The target is bacterial 6-carboxy-5,6,7,8-tetrahydropterin synthase.

Target sequence: MRYSVCKTLTFEAAHRLLKDYSGKCSNNHGHSWVVDIEVEAEQLDEKGMVVDFSELKRLKQWIDDTLDHSTILWEKDPMCDYIRNSGQRIFVTQGNPTSEVIARIIFEKAQELFANERIRVSSVVVHETCTSRAAYKK

Starting minibinder sequence: GRRERFLAVAKEFGREGNMSPEDRRDFEESVRRYEAVLNAPMPDAEKKKKLGFLINIMIAYVIPDDSPAARRLREAGMRASQ

Predicted complex (target, then binder):
């Protein structure tokens, strides 16, 4: 038996897919991203919680400081230098910044922030549109 | 100033740039959002962040294009971001 809590977070970011790709997503598009984070525990803490919602603000803060209003780009995208020179916010990925990759990046950060002997991050779901989503799960 | 100049250059690029009909619609939507943010009352730090984000969306359409129109857009975007 496991208890779980889910937190929904949002941010604005643009991305494009260039590596070995010539489809529609090779054009830079801004999105309102919706992210669902699920955290689980087999036992509640002394307050009857999986994790205090105030702790989940740490992930929101990281998103606000690094991903929000950023352009998320493959490290070899020629746009990287332009954005760096403009002083605007950039987040760089090793491969295409697909919704799946973005979900994994957020999952790994949440795991760094919250996971311990009692608490696990079980999934991150990223909604690119109201009808499409990508997930990273363990 | 520089922010208003970018708006003018972006409007011109949206009309004259070499883009698919779908890309033109998306580009022109970004222009409309930029104009709305430019004219909205808000703290300047917030305005700078939102305008810079929209500039980056539009500039991606021209990197690494080397046409005179592409250069004009990039140069106007760089100035407005600083």
């Amino acid at each position: 038996m496991r208890y779980s809590v889910c937190k929904t977070l949002t941010f604005e970011a643009a991305h494009r897919l260039l590596k070995d790709y010539s489809g529609k997503c090779s054009n830079n598009h801004g999105h309102s991203w919706v992210v669902d984070i699920e955290v689980e525990a087999e036992q509640l803490d002394e307050k009857g919680m999986v994790v205090d919602f105030s702790e989940l603000k740490r992930l929101k803060q990281w998103i606000d400081d690094t991903l929000d209003h950023s352009t998320i780009l493959w490290e070899k995208d020629p746009m990287c230098d332009y954005i760096r020179n403009s002083g605007q916010r950039i987040f760089v990925t090793q491969g295409n910044p697909t919704s799946e990759v973005i979900a994994r990046i957020i999952f790994e950060k949440a795991q760094e922030l919250f996971a311990n002997e009692r608490i696990r991050v079980s999934s991150v779901v990223v909604h690119e549109t109201c009808t499409s989503r990508a997930a990273y799960k363990k | 100033g520089r922010r208003e100049r970018f708006l003018a250059v972006a409007k011109e690029f949206g009309r004259e740039g070499n883009m698919s009909p779908e890309d033109r619609r998306d580009f022109e939507e970004s222009v409309r959002r930029y104009e709305a943010v430019l004219n909205a009352p808000m703290p300047d730090a917030e305005k700078k962040k939102k305008l810079g984000f929209l500039i980056n969306i539009m500039i991606a359409y021209v990197i690494p294009d080397d046409s005179p129109a592409a250069r004009r857009l990039r140069e106007a975007g760089m100035r407005a971001s600083q």

All structures and changes in binding described here are computational predictions, not measurements.

## Candidate 1

What happens when the starting binder, our first template, takes the swaps D23->E, I59->H and Y61->Q?

Result: It ranks far lower, with no reliable placement on the target. In the template, D23 hydrogen-bonds to target N27, I59 rests against target Y82, and Y61 has no steady partner. Disturbing either contact could matter, but the three swaps cannot be separated.

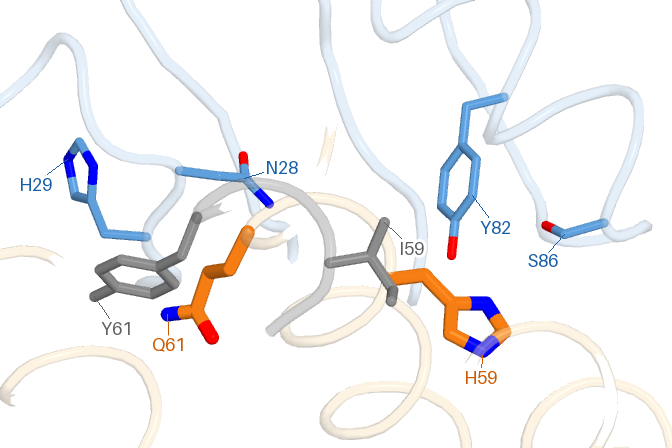
I59->H and Y61->Q near target N28, H29, Y82 and S86, with old side chains gray, new ones orange and target residues blue. In every panel, a dashed line is a polar contact in that particular model; the text goes by what most predictions agree on, which may be fewer bonds.

## Candidate 2

How does K49->S, in the binder's third helix, fare?

Result: The predicted effect is strongly negative. Binder K49 forms a salt bridge with target D68 and lies against target H69. Serine is uncharged and probably too short to reach either, and the binder's position becomes uncertain.

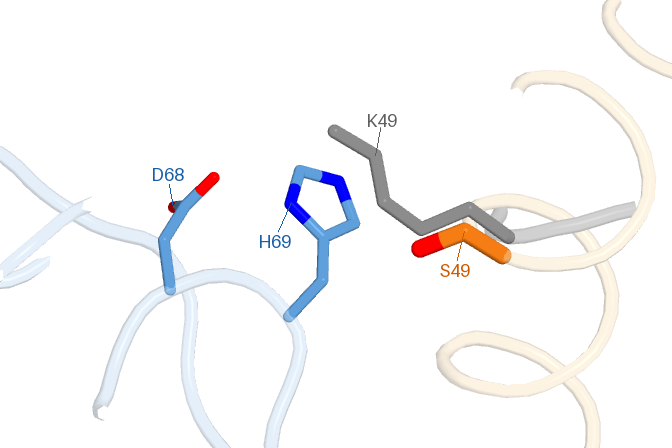
K49->S beside target D68 and H69.

## Candidate 3

What does M78->N do in the binder's fourth helix?

Result: This candidate ranks far lower and has no trustworthy bound arrangement. Binder M78 touches target Y82, N85 and S86, with a backbone hydrogen bond to Y82. The shorter, polar asparagine likely cannot cover that surface as flexible methionine does.

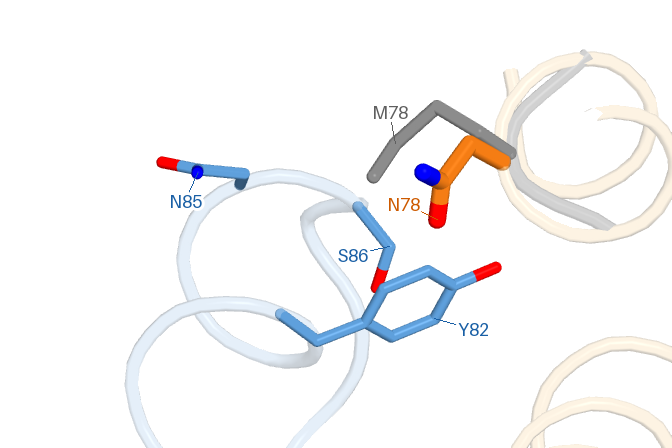
M78->N, overlaid on the template's pose, with target Y82, N85 and S86.

## Candidate 4

What follows from I59->D in the binder's third helix?

Result: The predicted effect is large and negative, and the docking is unresolved. Binder I59 offers target Y82 a nonpolar surface. Aspartate would put a charge against that aromatic ring, where shedding water is probably costly.

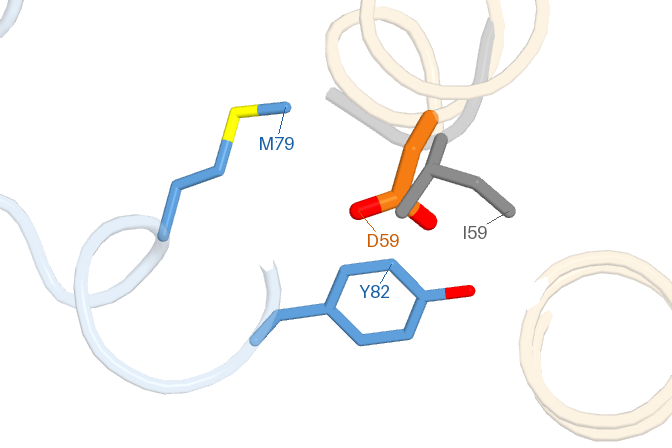
I59->D, overlaid on the template's pose, with target M79 and Y82.

## Candidate 5

Does I63->L, in the loop after the binder's third helix, make a difference?

Result: It ranks lower. Binder I63 nestles against target P78, M79 and Y82, whereas the leucine version cannot be placed with confidence. The two side chains match in size and are both hydrophobic, so their different branching may be responsible.

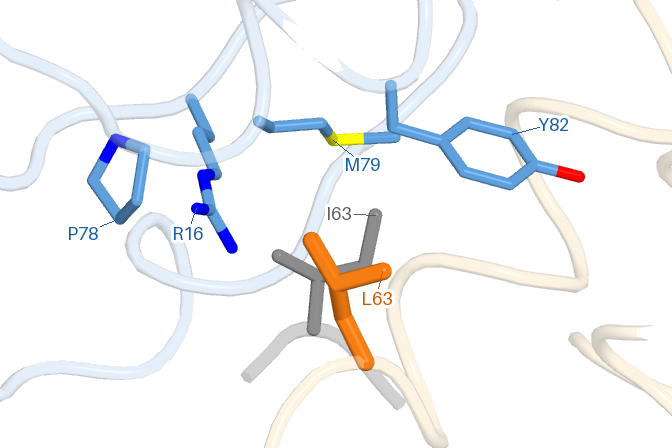
I63->L among target R16, P78, M79 and Y82.

## Candidate 6

And what about I63->F at the same position?

Result: The candidate ranks higher and becomes the template. Phenylalanine keeps the contacts with target P78, M79 and Y82. Elsewhere, binder I59 gains contact with target M79, while binder N56 loses target Q88. Since leucine ranks lower here, hydrophobicity alone seems insufficient; a broad, flat ring may fit this patch better.

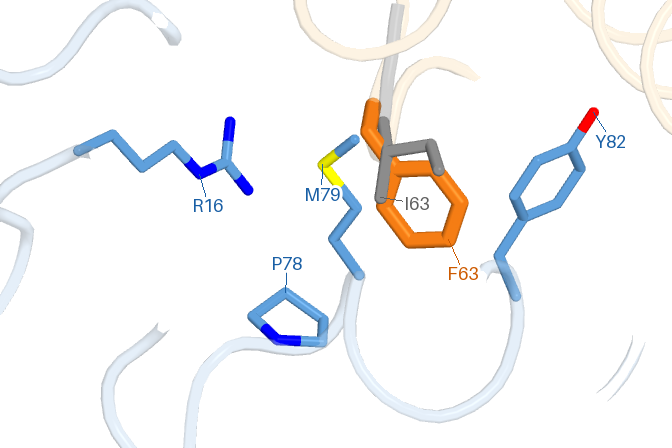
I63->F among target R16, P78, M79 and Y82.

## Candidate 7

How does the template respond to F53->I in its third helix?

Result: The ranking is about the same, so F53 stays. Its ring meets target A13, A14 and H69, while isoleucine meets H69 and S70. Binder I57 picks up target H29 and G30, perhaps offsetting two other losses: the salt bridge from binder K49 to target D68, and the hydrogen bond from binder Q82 to the backbone of target N85.

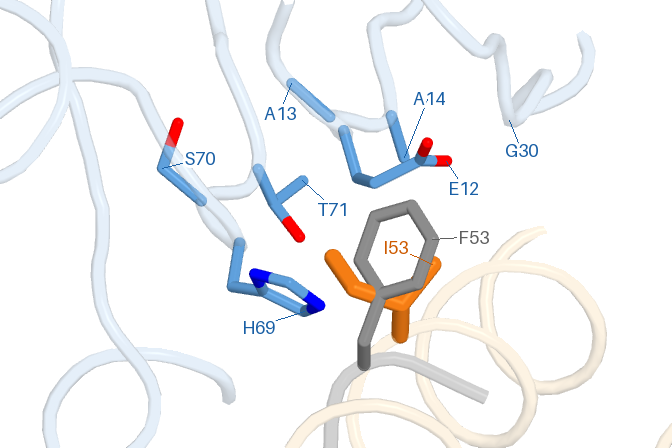
F53->I with target residues including A13, A14, H69 and S70.

## Candidate 8

What comes of N56->M, also in the binder's third helix?

Result: The predicted effect is positive, and the swap joins the template. Both residues make a backbone hydrogen bond to target N28 and touch target I83, but methionine also reaches target M79, Y82 and Q88. Its long nonpolar chain plausibly fills this largely hydrophobic patch better. Binder F53 and I57 gain target S70 and A14 respectively, though binder Q82 loses its bond to target N85.

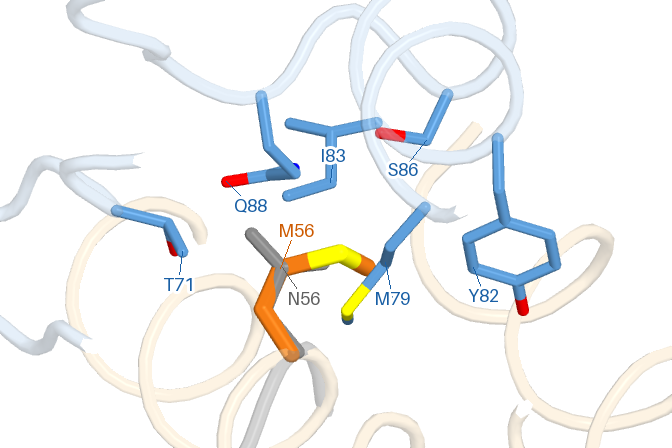
N56->M with target residues including M79, Y82, I83 and Q88.

## Candidate 9

Where does D26->E, in the binder's second helix, rank?

Result: It is roughly level with the template, which is kept. Binder D26 only grazes target H29, and glutamate finds no consistent partner. Lengthening an acidic side chain at this edge apparently matters little.

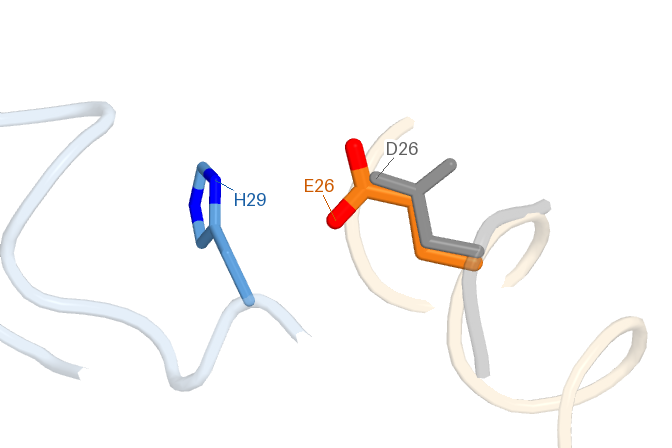
D26->E near target H29.

## Candidate 10

What is the effect of G52->N in the binder's third helix?

Result: The predicted effect is sharply negative. Asparagine presses against target Q88, which glycine scarcely reaches, but binder F53, M56 and I57 lose target S70, M79 and A14 respectively. An added side chain may wedge the helix away, gaining a local contact at its neighbours' expense.

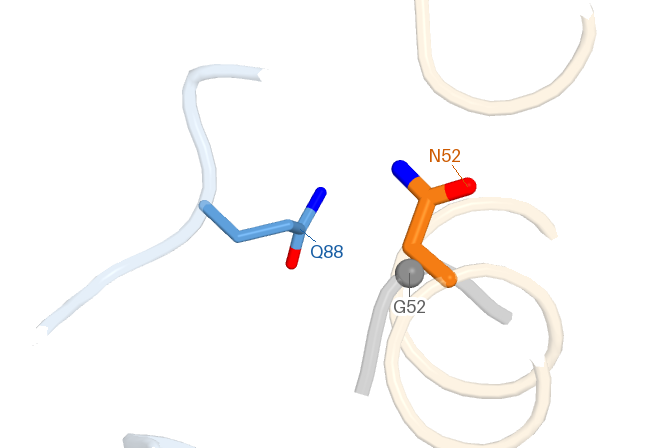
G52->N beside target Q88.

## Candidate 11

How does the charge reversal D23->K play out in the binder's second helix?

Result: It ranks far lower. Aspartate's hydrogen bond to target N27 gives way to a glancing contact. Binder M56 also loses target M79 and Y82, and binder I59 loses M79. Lysine's side chain cannot accept a hydrogen bond as aspartate's can, and that bond may help seat the wider interface.

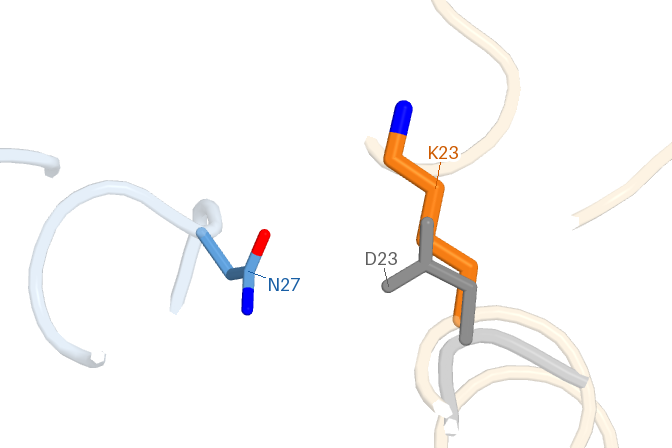
D23->K beside target N27, with the template overlaid on the candidate's pose.

## Candidate 12

What if the binder takes I57->M, A60->G and S81->A together?

Result: The predicted effect is about neutral, and none is carried forward. Binder position 57 shifts from target A14 to G30. Glycine keeps the backbone hydrogen bond to target R16 but gives up alanine's packing against target R16, N28 and M79. Binder position 81 holds on to target Q88. Binder Q82 gains target N85 and S86, while binder M56 loses target M79, so gains and losses may cancel.

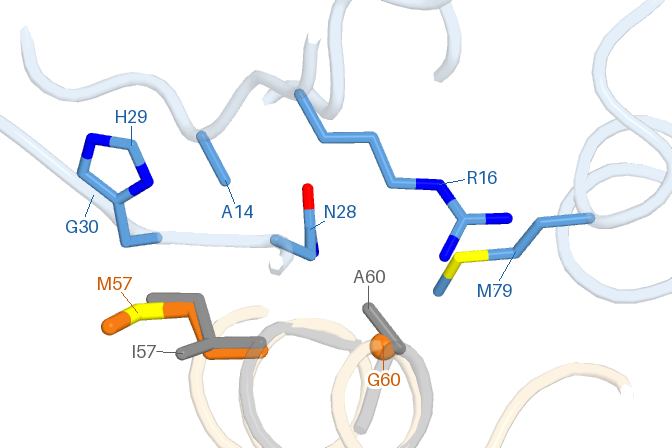
A60->G and I57->M with target residues including A14, R16, N28, G30 and M79.

## Candidate 13

Does the binder's ranking move with I57->V alone?

Result: It is essentially unchanged, and the template keeps I57. Isoleucine sits against target A14, while the smaller valine just brushes target A14, N28 and G30. Close packing here seems dispensable.

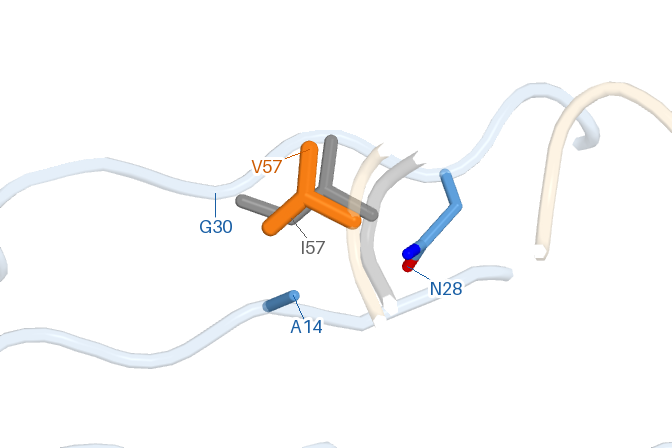
I57->V near target A14, N28 and G30.

## Candidate 14

How does the binder do with G52->Q?

Result: It ranks much lower. Glutamine only skims target S86, G87 and Q88. Meanwhile, binder I57 loses target A14, and binder S81 loses its packing and backbone hydrogen bond with target Q88. As with asparagine, the likely problem is a lack of room where glycine sits.

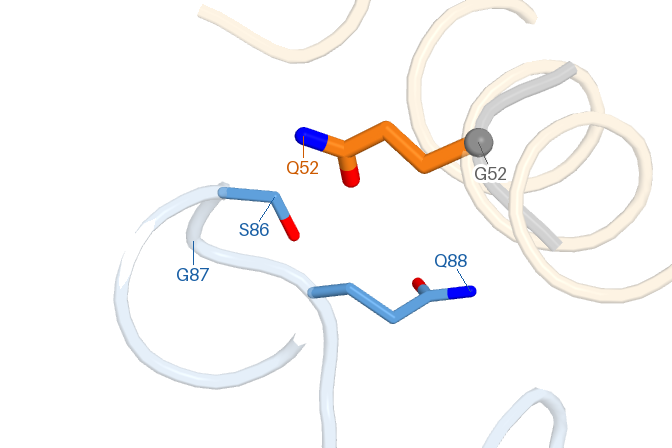
G52->Q near target S86, G87 and Q88.

## Candidate 15

What do F53->L, M56->Y and A60->N do together in the binder's third helix?

Result: Their predicted effect is strongly negative, leaving no dependable model of the complex. In the template, F53 covers target E12 to A14, H69 and S70; M56 fills the patch around target I83; and A60 fits against target R16, N28 and M79. Crowding by tyrosine or asparagine is plausible, but no single swap can be blamed.

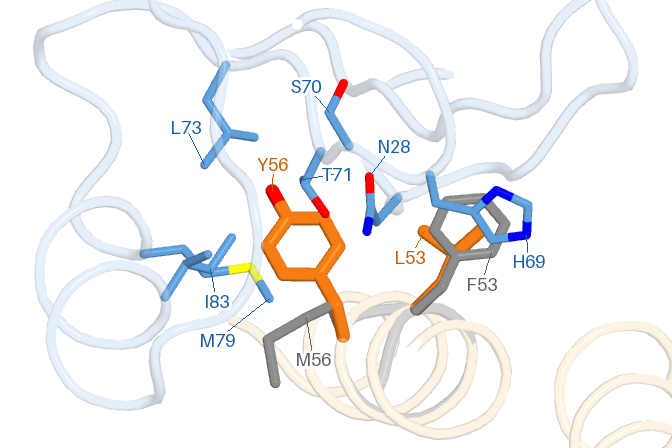
M56->Y and F53->L, overlaid on the template's pose, with target residues including H69, S70, M79 and I83.

## Candidate 16

Where does a binder with K50->E, A60->G and A69->D land?

Result: It ranks higher, and all three swaps enter the template. Binder K50 hardly reaches target H69, whereas glutamate lies against it and forms a hydrogen bond. Binder G60 again keeps only the backbone bond to target R16, and binder position 69 has no steady contact before or after. Binder F53 and M56 lose target S70 and M79 respectively. Pairing a carboxylate with histidine is an appealing explanation, but that swap is never tested alone.

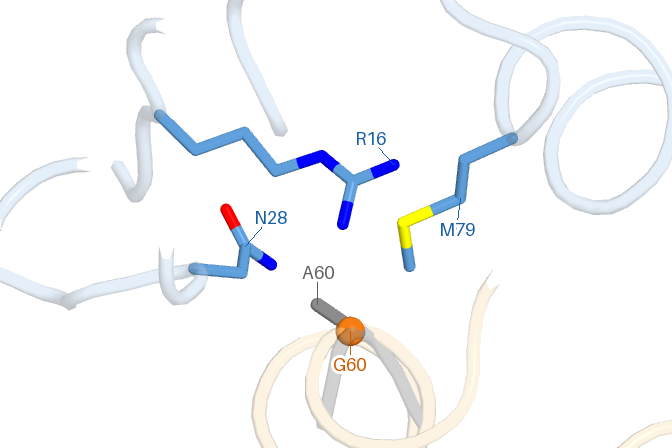
A60->G with target R16, N28 and M79.

## Candidate 17

What happens with M56->N, Y61->N and R74->L in the binder?

Result: The predicted effect is negative, so the template stands. Binder position 56 loses target Y82, and binder position 61 goes from resting on target N27 to grazing it. Leucine retains arginine's packing and backbone bond with target Y82. The drop fits the preference for methionine seen in candidate 8, though the other swaps may contribute.

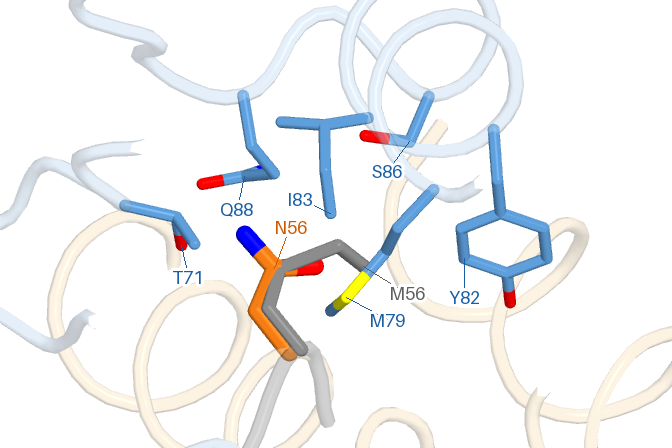
M56->N with target residues including M79, Y82, I83 and Q88.

## What the predictions favor

The best design is candidate 16, which ranks far higher than the start and carries K50->E, N56->M, A60->G, I63->F and A69->D.

Final sequence: GRRERFLAVAKEFGREGNMSPEDRRDFEESVRRYEAVLNAPMPDAEKKKELGFLIMIMIGYVFPDDSPDARRLREAGMRASQ

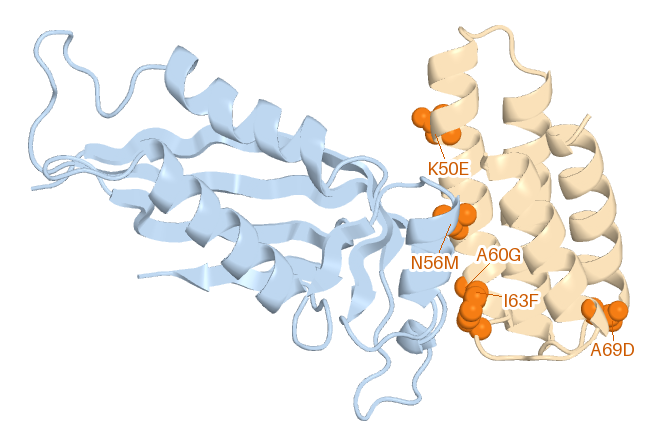
The final complex, with the target pale blue, the binder pale orange and side chains that differ from the start as orange spheres.

The predictions favor nonpolar cover for the target patch formed by P78, M79, Y82 and I83. On the binder, that means methionine at 56 and phenylalanine at 63, each beneficial as a single swap, alongside I59 and M78.

Around this patch, the favored binder keeps D23 for its hydrogen bond to target N27, and K49 against target H69, although the salt bridge to target D68 is absent from the final model. Binder E50 also engages H69, and binder G60 makes a backbone bond to target R16, but their support comes only from combined swaps. Binder positions 26, 53 and 57 tolerate the chemically similar single replacements tried.

The changes to avoid on the binder are short polar or acidic residues at 59 and 78, leucine at 63, serine at 49, lysine at 23, and larger side chains such as asparagine or glutamine in place of G52.